The surface this binder covers on DinB, a damage-inducible protein from Bacillaceae, combines a hydrophobic patch on helices, a cluster of histidines, and loops bearing aromatic and polar side chains. The binder is an 82-residue minibinder. All structures and binding effects here are computed, not measured.

Target: MDQQFTKIYDYHVWANKRVFAKLKEVPEQLLQKEIQSVFPTILDAVGHTYRVDVVWLNVMMGKSFDEIVALMGGVTEKIKTMNLADFENAYQSLANQYEEFFSSLGYKDQPVVTEHPQFGKLESTVSELVQHVSNHGTYHRGNITAMLRQLGYSGASTDYIFYLFEKQKEEAR

Starting binder: MPPPGSPLAEFDRLYGPLFGDLVVDLRAIARRRELTKEDIAQTFEDHGLPAIDVDDPLIEEALRELNAEGREERRRRARARR

In silico complex, binder last:
């Protein structure tokens, strides 16, 4: 059973792949060059988005705040040594984990409860948190596009309408 | 990366996992200029979070450390341009 949130997540993966394709056109040294932006470098933006995607998968899976804090420590250390190819592989591995999780639910929209030690409980659903992940990804894909333009490169086209057109072509085949 | 056990490390632990973009925004300000308590309050409000007590010792100490970090980054950037 397909749920709308699986289509939204598929878009998120599609959009990330288009960004990685564009970033491969840029010399690796420039991806680590300090720019006057919300992130010091493009790789910092890529790393931030990766960390957030990891966090929310673990929230959906029911991990406690303390478990997520511990996980973030490990992810943050790992990110320090990652190049673009490492990130692309890590994003693909993470996408596989999201799909495994969705499959484990039978693709049902499960309730999720998240606790923050200061702000208390947030009650949501897998679909709402997938929406958050995709929206957050879109926000920072925009930042990466702006950073690319500052370096003299074009951005990737990641508008949702282009995903729909590509998917329509695949279905007509 | 902040030293373990510092007020900034505790701030990052508390707000970083679920509200990492707030931390990103505060650091982005600090890289360009001195952060104020008003900046912290406004950033929490802009992210839709409950109002915080900017006079809380954790917040005051984190503010000082964020500004120290930002000043160091600005100094490094200035030297690299020479």
């Amino acid at each position: 059973m397909d749920q709308q949130f699986t289509k939204i997540y598929d878009y998120h993966v599609w959009a990330n792949k288009r960004v990685f394709a564009k970033l491969k056109e840029v010399p690796e040294q420039l991806l680590q060059k300090e720019i006057q932006s919300v992130f010091p470098t493009i790789l910092d933006a890529v790393g931030h988005t990766y960390r957030v995607d990891v966090v929310w998968l673990n929230v959906m899976m029911g991990k406690s705040f303390d478990e997520i804090v511990a996980l973030m420590g490990g992810v943050t250390e790992k990110i320090k040594t990652m190049n673009l190819a490492d990130f692309e592989n890590a994003y693909q591995s993470l996408a596989n984990q999201y799909e495994e999780f969705f499959s484990s639910l039978g693709y049902k929209d499960q309730p999720v409860v998240t606790e923050h030690p200061q702000f208390g409980k947030l009650e949501s659903t897998v679909s709402e948190l997938v929406q958050h992940v995709s929206n957050h990804g879109t926000y920072h894909r925009g930042n990466i596009t702006a950073m690319l333009r500052q370096l003299g490169y074009s951005g990737a086209s990641t508008d949702y309408i282009f995903y729909l057109f590509e998917k329509q072509k695949e279905e007509a085949r | 990366m902040p030293p373990p056990g510092s007020p900034l490390a505790e701030f990052d632990r508390l707000y970083g996992p679920l509200f990492g973009d707030l931390v990103v925004d505060l650091r982005a300000i600090a890289r360009r200029r001195e952060l104020t308590k008003e900046d912290i309050a406004q950033t929490f409000e802009d992210h839709g979070l409950p109002a915080i007590d900017v006079d809380d010792p954790l917040i005051e100490e984190a503010l000082r450390e964020l500004n120290a970090e930002g000043r160091e980054e600005r100094r490094r950037r200035a030297r690299a341009r020479r």

Changes are always in the binder, and the residues they contact belong to the target.

It seems from the prediction that the Pro17Val mutant binds more strongly than the starting design. In the loop after the binder's first helix, Pro17 rests against target Phe65, whereas valine reaches Val55 and Val69. A branched hydrocarbon probably suits these aliphatic neighbors, and removing the proline ring may also let the loop settle differently. Binder Arg32 loses contact with Gln36. Val17 is carried forward.

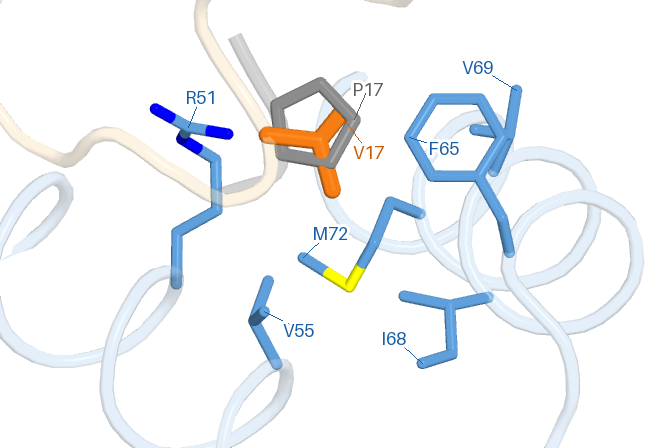
Pro17Val near target Val55, Phe65 and Val69, with the old side chain gray, the new one orange and target residues blue. These views use one predicted model apiece and draw its polar contacts as dashes; some don't hold up in repeat predictions, and the text doesn't count them.

Leu18Phe with Gly48Pro, set against the best design so far, is predicted to bind about equally well. Leu18 lies against target Trp56 and Phe65, and phenylalanine extends this to Val55, Val59 and His116. Binder position 48 has no lasting contact either way. The broader packing brings no evident gain in this pairing, and neither change is kept.

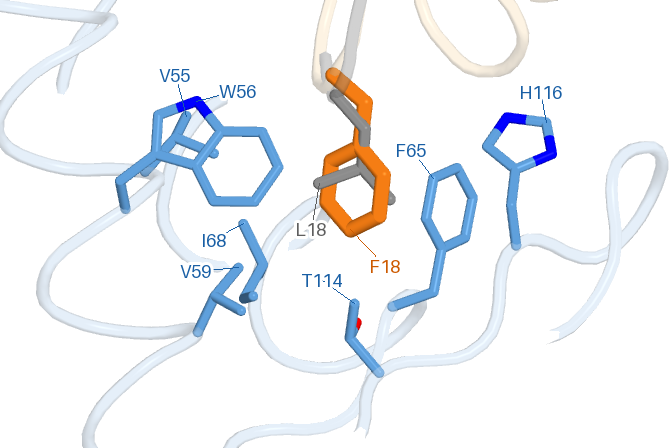
Leu18Phe among target Val55, Trp56, Val59, Phe65 and His116.

For the mutant combining Arg13Leu, Tyr15Trp, Leu18Tyr and Phe44Leu, we'd expect binding far weaker than that of the best design so far. Leu13 adds target Met72 to its Val69 contact, Tyr18 adds His116, and position 44 still only grazes Phe119. Trp15 stays on Phe119 but gives up tyrosine's hydrogen bond and packing with Gln118. That loss, or a hydroxyl brought into the hydrophobic patch by Tyr18, could be responsible, though neither is isolated. The set is dropped.

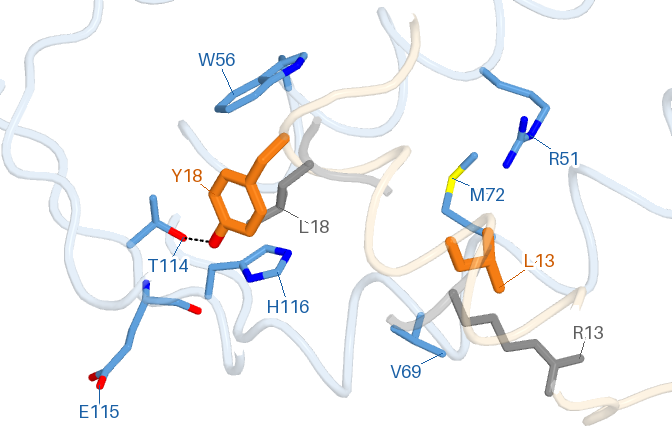
Leu18Tyr and Arg13Leu with target Trp56, Val69, Met72 and His116.

There is reason to expect that Leu14Phe, Val17Leu, Phe19Met and Arg31Lys together weaken binding. Phe14 spreads onto target Phe65, Pro117 and Gln118, and Leu17 trades Val69 for Phe65, Ile68 and Met72. However, Met19 lets go of His116 and Phe119, and binder Tyr15 loses Gln118. Arg31 hydrogen-bonds to the backbone of Ser37 and Val38 and lies against Phe39 and Pro40; lysine retains only the Ser37 bond. These losses may outweigh the new packing, and nothing is kept.

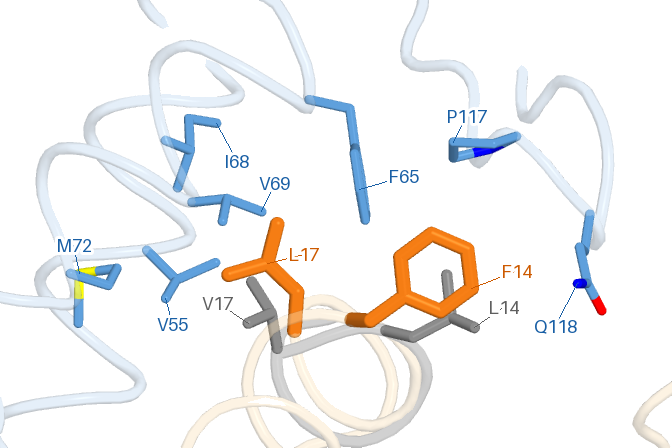
Val17Leu and Leu14Phe near target Val55, Phe65, Ile68, Met72 and Pro117.

Arg32Gln with Leu58Phe makes the binder, as modelled, bind better than the best design so far. On the binder's second helix, Arg32 only brushes target Gln36, while the shorter, neutral glutamine settles against it. Position 58, in the fourth helix, stays off the target, so any effect there would be indirect. The credit cannot be divided, and both changes are carried forward.

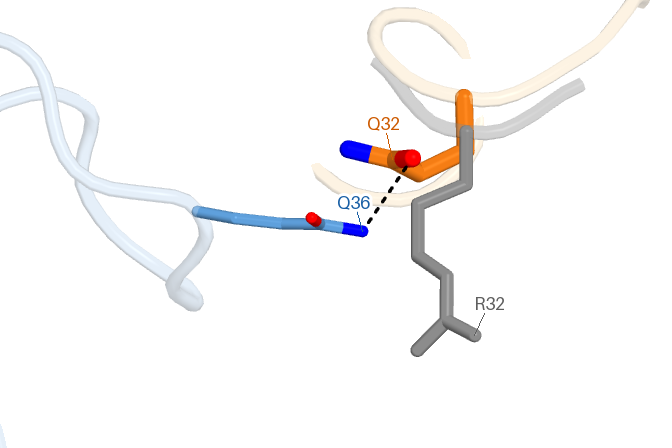
Arg32Gln beside target Gln36.

The mutant with Tyr15Phe and Pro50Leu seems, in the model, to bind far less strongly than the best design so far. Phe15 still lies against target Gln118 and Phe119, but without a hydroxyl it cannot hydrogen-bond to Gln118. Leu50 keeps proline's contact with Phe119 while giving up its backbone restraint. The missing bond or a looser loop could explain the drop, and both changes are discarded.

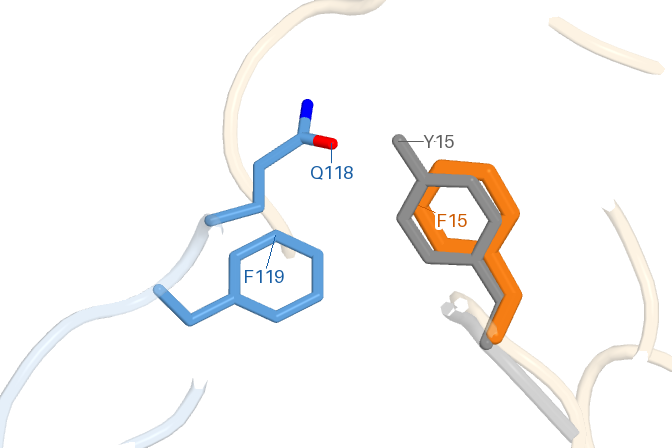
Tyr15Phe with target Gln118 and Phe119.

Leu18Met, Gly20Asp, Asp21Gln and Arg31Leu together give much worse predicted binding than the best design so far. Met18 keeps leucine's partners. Asp21 hydrogen-bonds to target His48, His136 and His140, whereas glutamine bonds to Tyr139 and His140, and the new Asp20 takes over His48 and His136. Leu31 cannot donate arginine's hydrogen bonds to the backbone of Ser37 and Val38. Disturbing both polar anchors at once is a plausible cause, and the set is dropped.

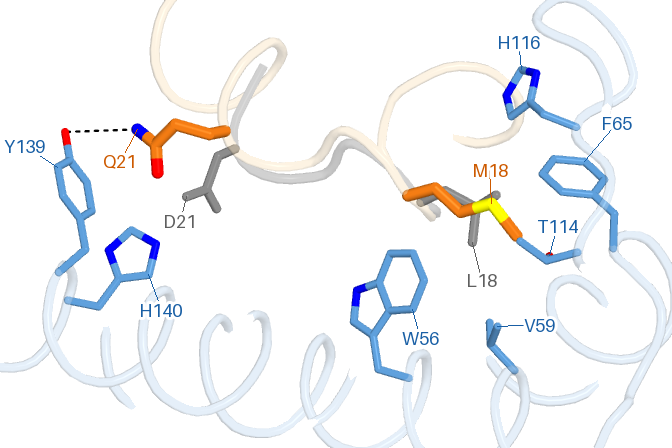
Leu18Met and Asp21Gln with target Trp56, Phe65, Tyr139 and His140.

For Phe19Met, we'd expect binding on par with the best design so far. Methionine lies against target His116 and Phe119 just as phenylalanine does, which suggests that a long nonpolar side chain can stand in for the ring. Its loss of contact in the earlier combination therefore probably reflects the accompanying changes. Phe19 stays.

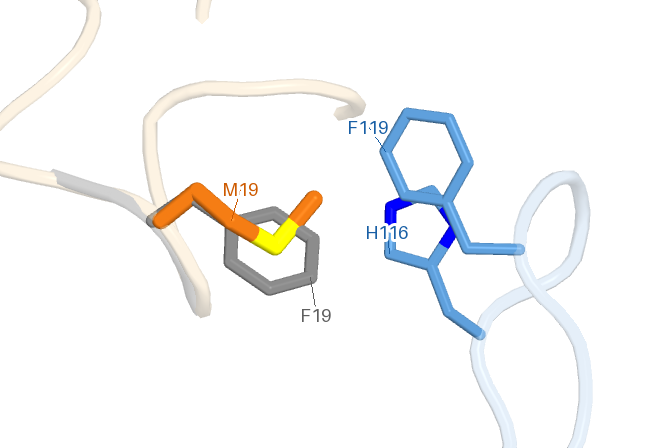
Phe19Met against target His116 and Phe119.

There is reason to expect that Phe19Ser makes binding much weaker. Small, polar serine holds neither His116 nor Phe119 of the target. Elsewhere, binder Tyr15 loses its hydrogen bond to Gln118, Val17 shifts from Val69 to Phe65, and Ala28 leaves Val38. Taken with the methionine result, this suggests that position 19 needs nonpolar bulk, perhaps also to support its neighbors. Phe19 is retained.

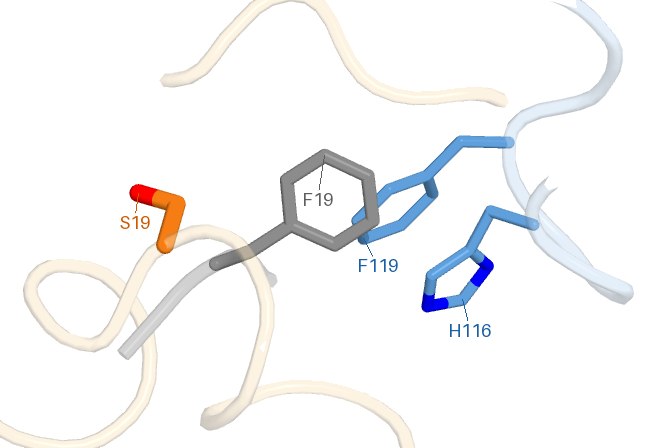
Phe19Ser near target His116 and Phe119.

Val17Gly makes the binder, by prediction, bind far worse than the best design so far. Valine's packing on target Val55 and Val69 gives way to glancing contact with Arg51 and Val55, and binder Leu18 loses Phe65. Glycine probably leaves the hydrophobic patch poorly covered and the loop more mobile. Val17 stays.

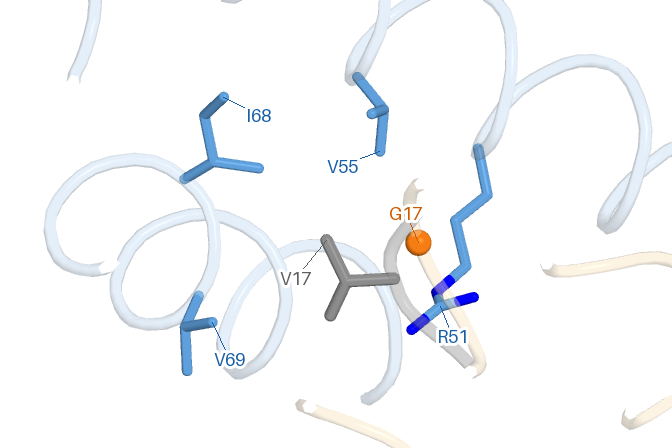
Val17Gly near target Arg51, Val55 and Val69.

It seems from the model that the mutant with Asp12Glu, Leu18Phe, Gly48Pro and Glu73Ala binds more strongly than the best design so far. Phe18 again adds target Val55, Val59 and His116 to leucine's Trp56 and Phe65, and binder Arg31 picks up Phe39. Binder positions 12, 48 and 73 make no sustained contact. Leu18Phe with Gly48Pro was neutral earlier, so the difference may lie in the added changes or in the Gln32 and Phe58 now present; the contacts do not settle it. All four changes are carried forward.

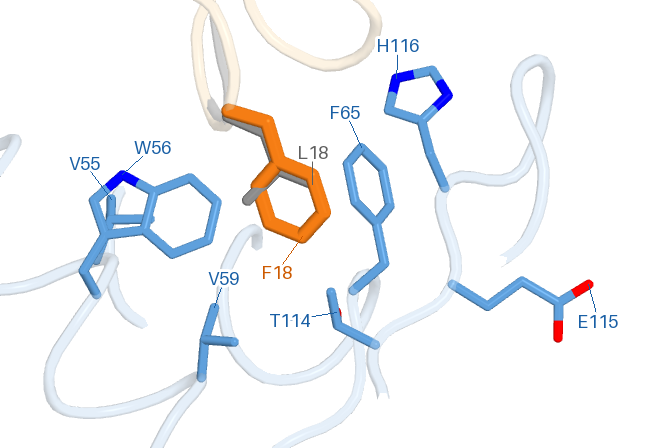
Leu18Phe with target Val55, Trp56, Val59, Phe65 and His116.

Phe18Leu with Val24Ala, compared with the best design so far, comes out worse in predicted binding. Leu18 keeps target Trp56, Phe65 and His116 but no longer reaches Val55 or Val59. On the second helix, Ala24 keeps Phe39 but loses valine's contact with His48. Each change trims nonpolar surface, so either could contribute. Neither is kept.

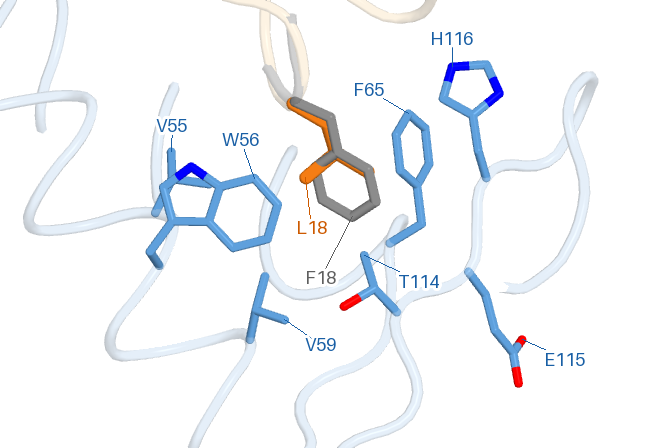
Phe18Leu among target Val55, Trp56, Val59, Phe65 and His116.

For the Phe18Met mutant, we'd expect weaker binding than for the best design so far. Methionine holds target Trp56 and Phe65 and reaches Thr114, but loses Val55, Val59 and His116. This single change suggests that a broad, rigid ring fills the site better than a flexible chain, in contrast to position 19, where the same swap is tolerated. Phe18 stays.

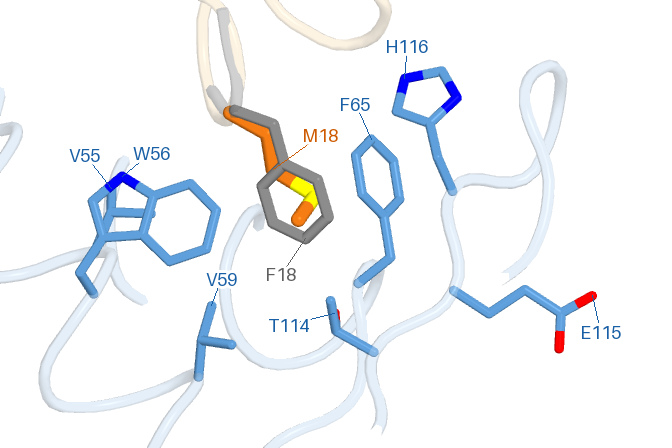
Phe18Met with target Val55, Trp56, Val59, Phe65, Thr114 and His116.

There is reason to expect that Pro2Ile with Pro50Ile weakens binding. Position 2 makes no stable contact with either side chain. Ile50 rests on target Phe119 as proline does, but binder Leu49 loses Phe119 and Leu14 no longer packs against His116. Proline may shape this loop so that Leu49 can reach the target, although position 50 is not changed alone. Both prolines stay.

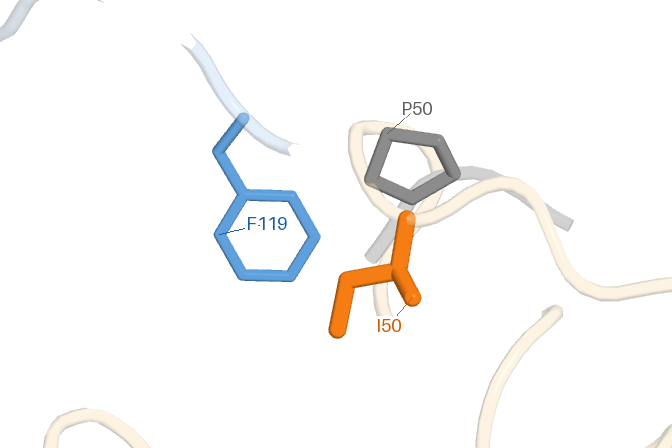
Pro50Ile beside target Phe119.

Val24Tyr with Arg76Lys makes the binder, as computed, bind far worse than the best design so far. Tyr24 keeps target Phe39 and both packs against Val38 and hydrogen-bonds to its backbone, but loses His48. Binder Ala28 and Arg31 lose Val38 and Phe39 packing respectively, as if the large ring crowds the second helix. Lys76, despite its positive charge, does not keep arginine's salt bridge with Glu34. Either change could be costly, and both are dropped.

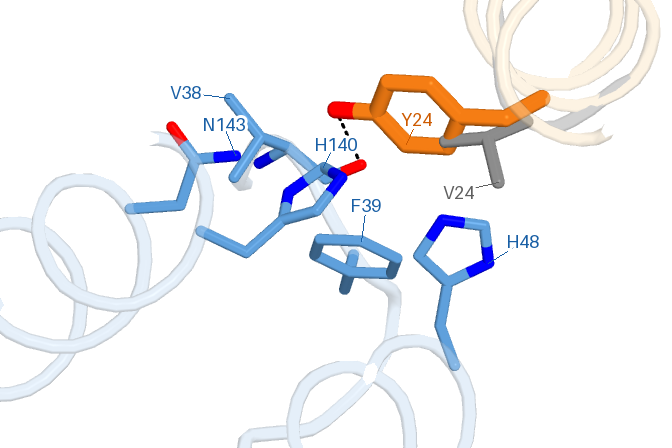
Val24Tyr near target Val38, Phe39 and His48.

The best design overall carries Asp12Glu, Pro17Val, Leu18Phe, Arg32Gln, Gly48Pro, Leu58Phe and Glu73Ala. It is predicted to bind far better than the starting design, with a confidently modelled interface.

Final binder: MPPPGSPLAEFERLYGVFFGDLVVDLRAIARQRELTKEDIAQTFEDHPLPAIDVDDPFIEEALRELNAEGREARRRRARARR

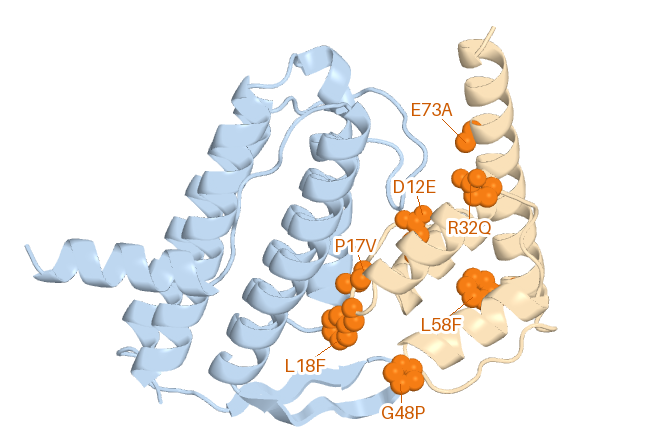
The whole final complex, with the target pale blue, the binder pale orange and side chains that differ from the start as orange spheres.

The predictions favor a binder that covers the target's hydrophobic patch from its loop: valine at 17 against Val55, and phenylalanine at 18 among Val55, Trp56, Val59, Phe65 and His116. Position 19 needs a sizeable nonpolar side chain, phenylalanine or methionine, against His116 and Phe119. Single changes argue against glycine at 17, methionine at 18 and serine at 19.

The remaining preferences rest on combined changes and are less certain. The predictions favor binder Tyr15 bonding to Gln118, Asp21 facing the histidine cluster, Arg31 bonding to the backbone of Ser37 and Val38, Gln32 beside Gln36, and Arg76 paired with Glu34. They also favor a medium-sized valine at 24, against Phe39 and His48, and proline at 50, next to Phe119. They discourage trading these polar anchors for extra hydrophobic contact, or assuming that lysine can replace arginine.